Student: The target is an integrase DNA-binding domain-containing protein from Pseudomonadota: MSQKQPTKPLSTKAIEAMEPNSKDRSDTGENTGLRVFCGATGIKTFFYRYSSPVTHKLVQLKIGNFPQTSLSEERVKLQALKQLRQLGRCLATEMKEEKQYKKQEQLQL

The starting binder is a nanobody: QVQLQESGGGLVQPGSSLRLSCAASGFTFSRADMHWVRQAPGKGPEWVSIISYDGRRANYATSVKGRFSISRDNPSKTLYLQMNSLRPEDSAVYYCARVPARRGLLLLLRLLSNYRGQGTQVTVSS

Here is the predicted structure of the unmutated complex.
């Protein structure tokens, strides 16, 4: 019983209007899986949410903060990540391993 | 140091074709998935296409599927985008980006947030 069928795509104005502790919002269509959370502080955070094919559980990967990154930028990230999954990559595992590895390095983008 | 140099853009009329190139150096090209992103003046960026590190799988944004073809030549470390049946809405600066096969996701997220290179300009107008 899913209640997660959003009828409107995200918009920058809708994200700007999100209030602290409001319900999270989801994108639609080609951008399905992109979500925006607004917690008690009012900080708006973008996540990519998908169901893991290995564990069968929902995975949420933080991919940016509004307005430091725009909705359009986050949609580009979302598409890139979705396509990497289509190529067979496990994003949750790779992200966890990459974060552990980067703690030991000086390498920055 | 990693370098990506886009080229092949130009001013063309609707219905024309162009082939973009991206010359890569400073990393193991054959171990990185590659993609194209574009950005029109006054608009946000848009993901265009991806190709796997070995060139065997590719995918496209709905807006370009059937008109654009991504390819790569690993010996020459070059990525291509063949653009056919160009439309005014394809006008943009086009950028290539890499995703290493492993341990490249944080890098990808940063690169997709910071498109500050030159890219190559495609302008489709009559």
């Amino acid at each position: 019983m899913s209640q997660k069928q959003p009828t409107k795509p995200l918009s920058t104005k809708a994200i700007e209007a999100m209030e602290p502790n409001s319900k999270d919002r989801s994108d639609t269509g080609e951008n399905t899986g992109l979500r925006v959370f607004c917690g008690a502080t009012g900080i708006k955070t973008f996540f990519y949410r998908y169901s893991s094919p290995v564990t069968h559980k929902l995975v949420q990967l933080k991919i940016g903060n509004f307005p430091q990154t725009s909705l359009s930028e986050e949609r580009v990230k979302l598409q890139a990540l979705k396509q990497l999954r289509q190529l067979g990559r496990c994003l949750a595992t790779e992200m966890k391993e990459e974060k552990q590895y980067k703690k030991q390095e000086q390498l920055q983008l | 140091q990693v370098q990506l140099q886009e080229s092949g853009g130009g001013l063309v009329q609707p219905g024309s074709s162009l082939r973009l190139s991206c010359a890569a150096s400073g990393f193991t090209f054959s171990r990185a998935d590659m993609h194209w992103v574009r950005q029109a003046p006054g608009k946000g960026p848009e993901w265009v296409s991806i190709i796997s590190y070995d060139g065997r799988r590719a995918n496209y944004a709905t807006s370009v599927k059937g008109r654009f073809s991504i390819s790569r030549d690993n010996p020459s470390k070059t990525l291509y985008l063949q653009m056919n049946s160009l439309r005014p809405e394809d006008s943009a600066v086009y950028y290539c980006a890499r995703v290493p096969a492993r341990r490249g996701l944080l890098l990808l997220l940063r690169l997709l947030s910071n498109y500050r290179g030159q890219g190559t300009q495609v302008t489709v107008s009559s």

Where do they meet?

Tutor: On a mostly helical surface. The nanobody's framework, CDR1 and CDR2 cover the target's V76, A80, L84 and L87, while CDR3 reaches target K77, R89, M95 and E98. Numbering is sequential along each chain, not an antibody scheme. Every structure and outcome here is a computed prediction, not a lab measurement.

Student: Would the L109V variant bind less well than the start?

Tutor: Yes, it is predicted to bind less well. In CDR3, L109 rests against target I63 and K77. Valine keeps I63 and makes a backbone hydrogen bond to K77, but binder S113 loses its own bond to K77. A new salt bridge from binder R102 to target E97 apparently cannot compensate.

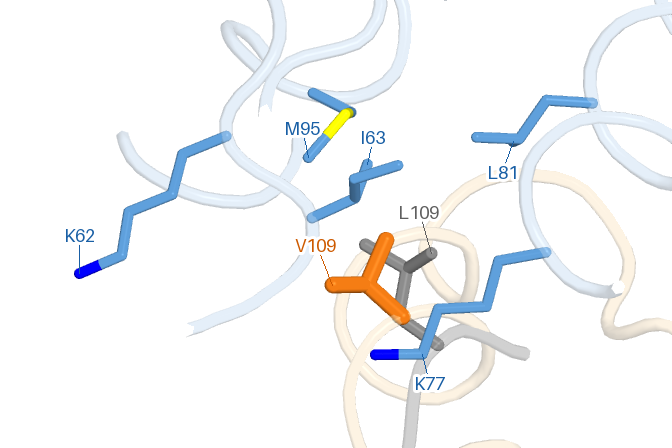
L109V beside target I63 and K77, with the old side chain gray, the new one orange and target residues blue. Throughout, dashed lines are the polar contacts of just the one model drawn; some don't hold up in repeat predictions, and the text doesn't count them.

Student: Does H35Y reduce affinity?

Tutor: Yes, predicted affinity decreases. H35 in CDR1 sits against target A80, whereas tyrosine finds no stable partner. Binder V37 and W47 also lose target V76, so the larger ring may unsettle the neighboring framework contacts.

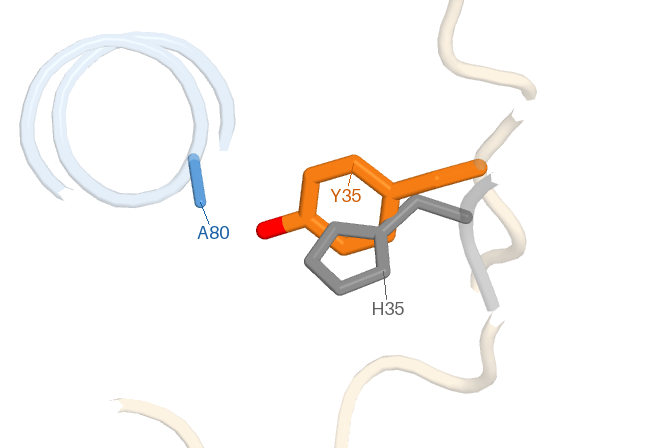
H35Y beside target A80.

Student: Is binding enhanced by L109W?

Tutor: No, modelled binding is diminished. Tryptophan stays against target K77 but gives up I63, and the hydrogen bonds from binder S113 to target K77 and binder A101 to target R89 disappear. It may be too bulky to sit as leucine does.

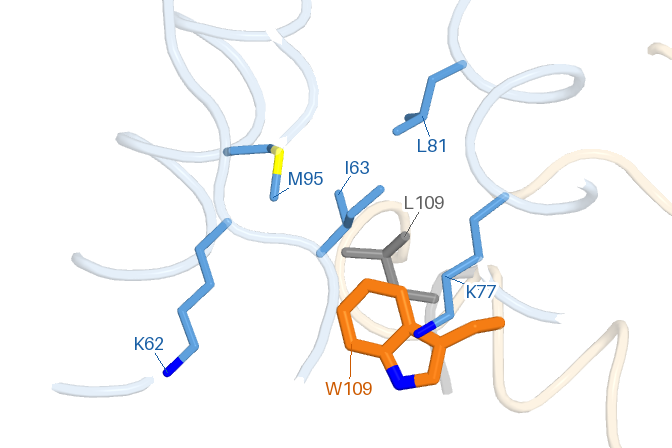
L109W near target I63, K77 and L81.

Student: Would L109F bind less well?

Tutor: Yes, weaker binding is expected, although phenylalanine keeps target I63, reaches L81 and M95, and makes a backbone hydrogen bond to K77. With smaller and larger replacements both falling behind, leucine's shape seems to matter more than added contact.

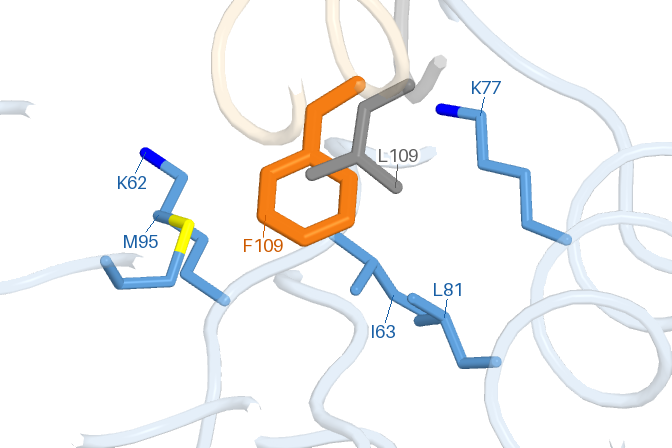
L109F among target I63, K77, L81 and M95.

Student: Does Y115D reduce affinity?

Tutor: Yes, predicted affinity falls sharply, and the binder can no longer be placed reliably on the target. Y115 in CDR3 only grazes target V76, so direct contact doesn't explain this. Perhaps the ring supports the loop, or a charge is unwelcome near that nonpolar patch.

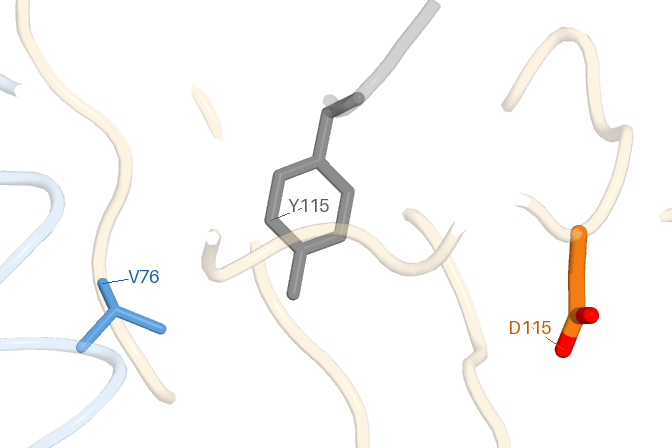
Y115D laid onto the earlier design's pose, near target V76.

Student: Is binding enhanced by A101Q?

Tutor: Yes, it is predicted to be enhanced, and this variant becomes the current lead. Alanine and glutamine at this CDR3 position make the same backbone hydrogen bond to target R89, so the contacts leave the gain unexplained.

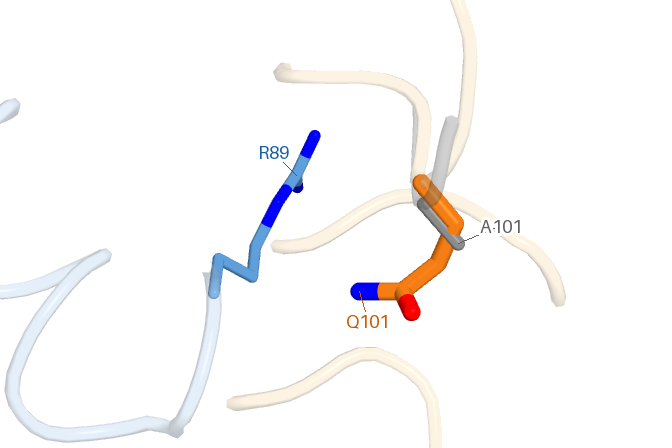
A101Q beside target R89.

Student: Would R57G bind less well than the current lead?

Tutor: No, it is expected to bind about as well. R57 in CDR2 hydrogen-bonds to the backbone of target Q86 and leans on L87, while glycine merely brushes L87. Those arginine contacts appear dispensable, but the change isn't kept.

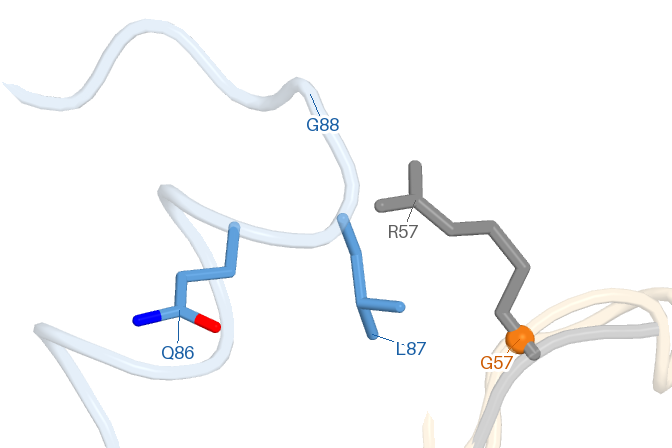
R57G near target Q86, L87 and G88.

Student: Does L107E reduce affinity?

Tutor: No, predicted affinity increases, and the change joins A101Q in the current lead. Either residue at this CDR3 position only skims target E98, but binder L109 now reaches target L81. The benefit may be indirect, with glutamate suiting an exposed position and helping the loop settle.

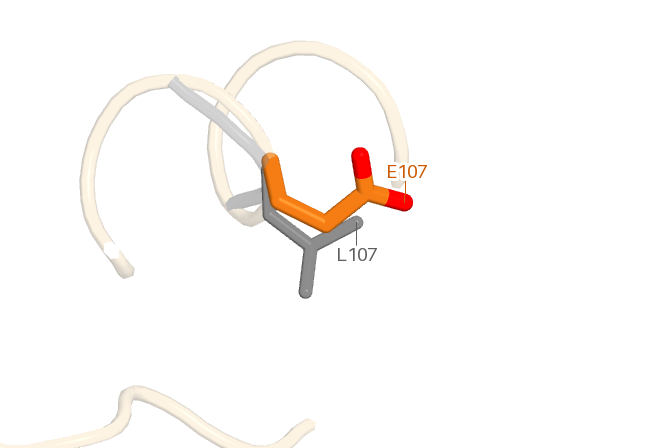
L107E, with no target residue close enough to be drawn.

Student: Is binding enhanced by V99T?

Tutor: Yes, computed binding improves, and the change is carried forward. Threonine, similar in shape but polar, keeps valine's contact with target L84 and backbone hydrogen bond to R89. Binder H35 gains target L84, binder Q101 settles against target R89, and binder E107 forms a backbone hydrogen bond to target E98. That suggests CDR3 is better seated.

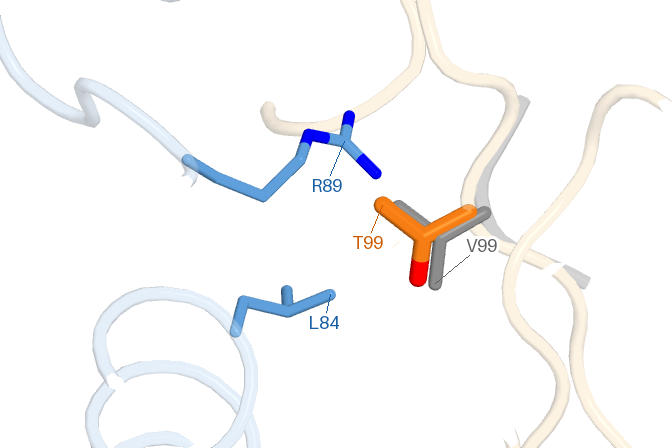
V99T beside target L84 and R89.

Student: Would R103F bind less well than the current lead?

Tutor: No, about as well in the prediction, so R103 stays. Both side chains lie against target E98 and Y101, which suggests this CDR3 position doesn't need a positive charge.

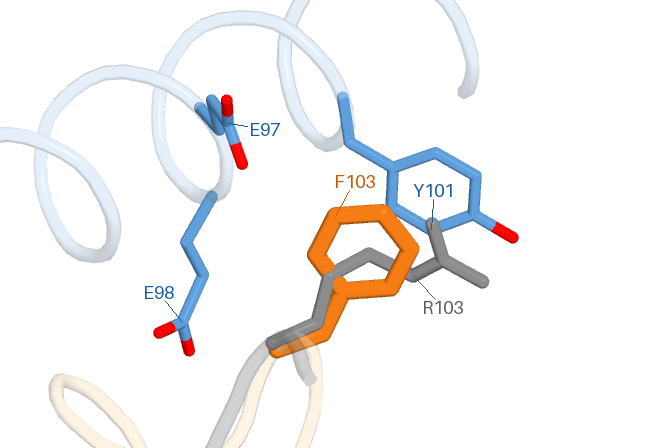
R103F near target E97, E98 and Y101.

Student: Does S113M reduce affinity?

Tutor: No, modelled affinity seems steady, and serine remains. Methionine trades this CDR3 residue's hydrogen bond to target K77 for packing against E73, V76 and K77. Elsewhere, some contacts with target L84 and R89 vanish, so gains and losses may cancel.

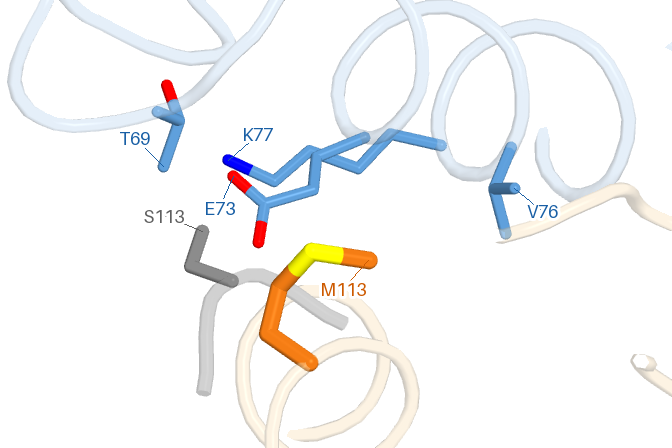
S113M beside target E73, V76 and K77.

Student: Is binding enhanced by L105T?

Tutor: No, predicted binding is greatly diminished. L105 in CDR3 nestles among target L91, E94 and M95, with a backbone hydrogen bond to E98. Threonine only grazes target L81 and L91, and binder H35 and I50 lose target L84. A short, polar side chain probably cannot fill this largely hydrophobic spot, loosening the wider interface.

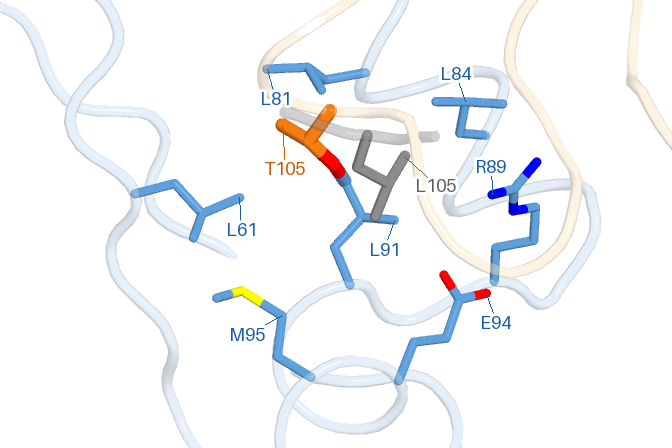
L105T among target L81, L91, E94 and M95.

Student: Would R57K bind less well?

Tutor: No, similar binding is expected, and the current lead stands. Lysine preserves the charge and the contact with target L87 but drops the hydrogen bond to Q86, again suggesting that bond adds little.

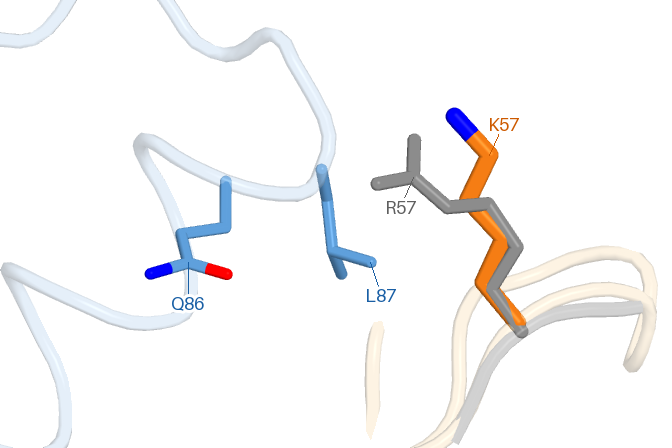
R57K beside target Q86 and L87.

Student: Does L106I reduce affinity?

Tutor: No, computed affinity holds steady, so leucine stays. Isoleucine keeps this CDR3 position against target E98 and K99, backbone hydrogen bond to E98 included, while exchanging M95 for K102. Either branching pattern seems to fit.

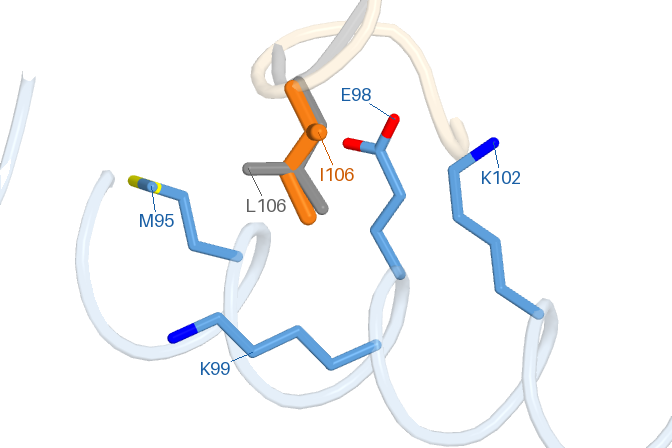
L106I near target M95, E98, K99 and K102.

Student: Is binding enhanced by D33M?

Tutor: No, it is predicted to be diminished. D33 in CDR1 touches target L84 and L87 and forms a salt bridge with R89. Methionine still touches them all but cannot pair with the charge. That loss probably outweighs the new hydrogen bonds from binder Y53 and Q101 to target R89.

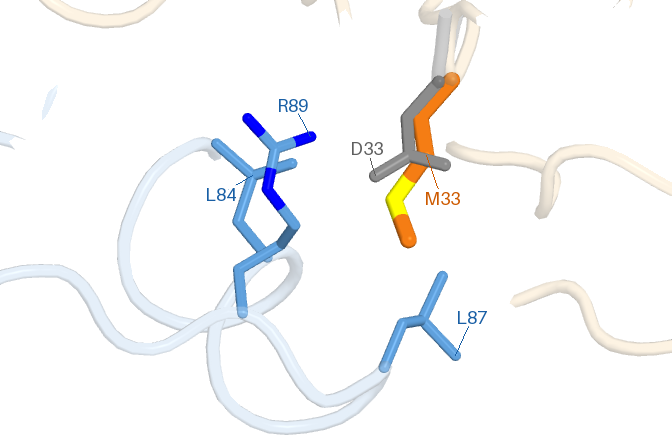
D33M beside target L84, L87 and R89.

Student: Would R57G, made on the current lead, bind less well?

Tutor: No, the prediction is about level, as in its earlier round, and arginine stays. Glycine again gives up the bond to target Q86 and most contact with L87, apparently at little cost.

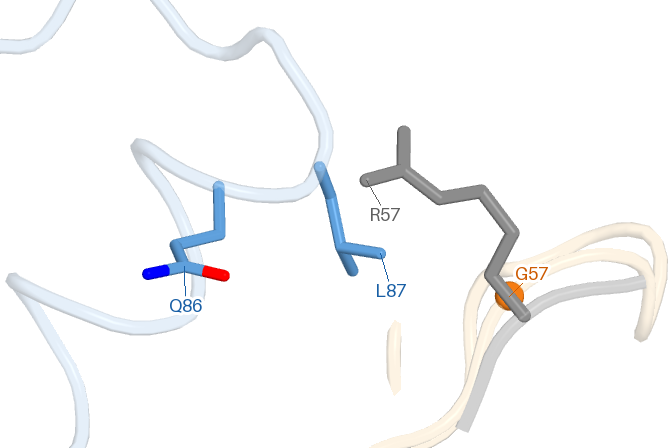
R57G beside target Q86 and L87.

Student: Which design is best overall?

Tutor: The one carrying V99T, A101Q and L107E, predicted to bind far better than the start, with a confidently modelled interface: QVQLQESGGGLVQPGSSLRLSCAASGFTFSRADMHWVRQAPGKGPEWVSIISYDGRRANYATSVKGRFSISRDNPSKTLYLQMNSLRPEDSAVYYCARTPQRRGLLELLRLLSNYRGQGTQVTVSS

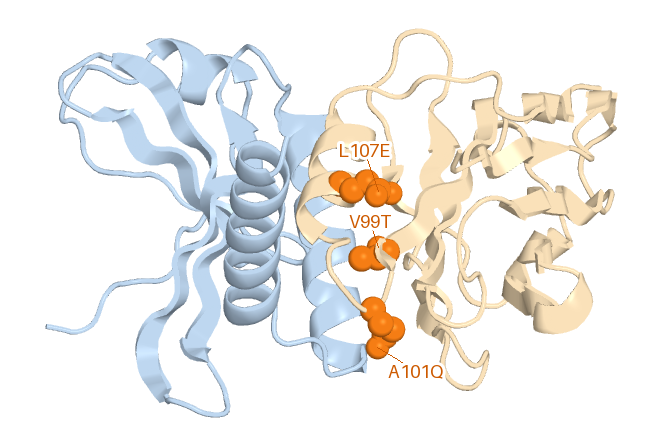
The whole final complex, with the target pale blue, the binder pale orange and side chains that differ from the start as orange spheres.

Student: So what does this target want from a binder?

Tutor: The predictions favor well-fitted hydrophobic side chains in CDR3: leucine at 105 against target L91 and M95, and leucine at 109 against target I63, K77 and L81. They also favor aspartate at binder position 33 to pair with target R89, histidine at 35 over target A80, and tyrosine at 115 despite its light contact.

Around these, the binder's polar T99, Q101 and E107 are preferred, perhaps for how they position the loop along target R89 and E98. Binder positions 57, 103, 106 and 113 tolerate the alternatives tried. The changes to avoid are a short polar residue at 105, a smaller or aromatic one at 109, a larger ring at 35, an acid at 115 and loss of the charge at 33.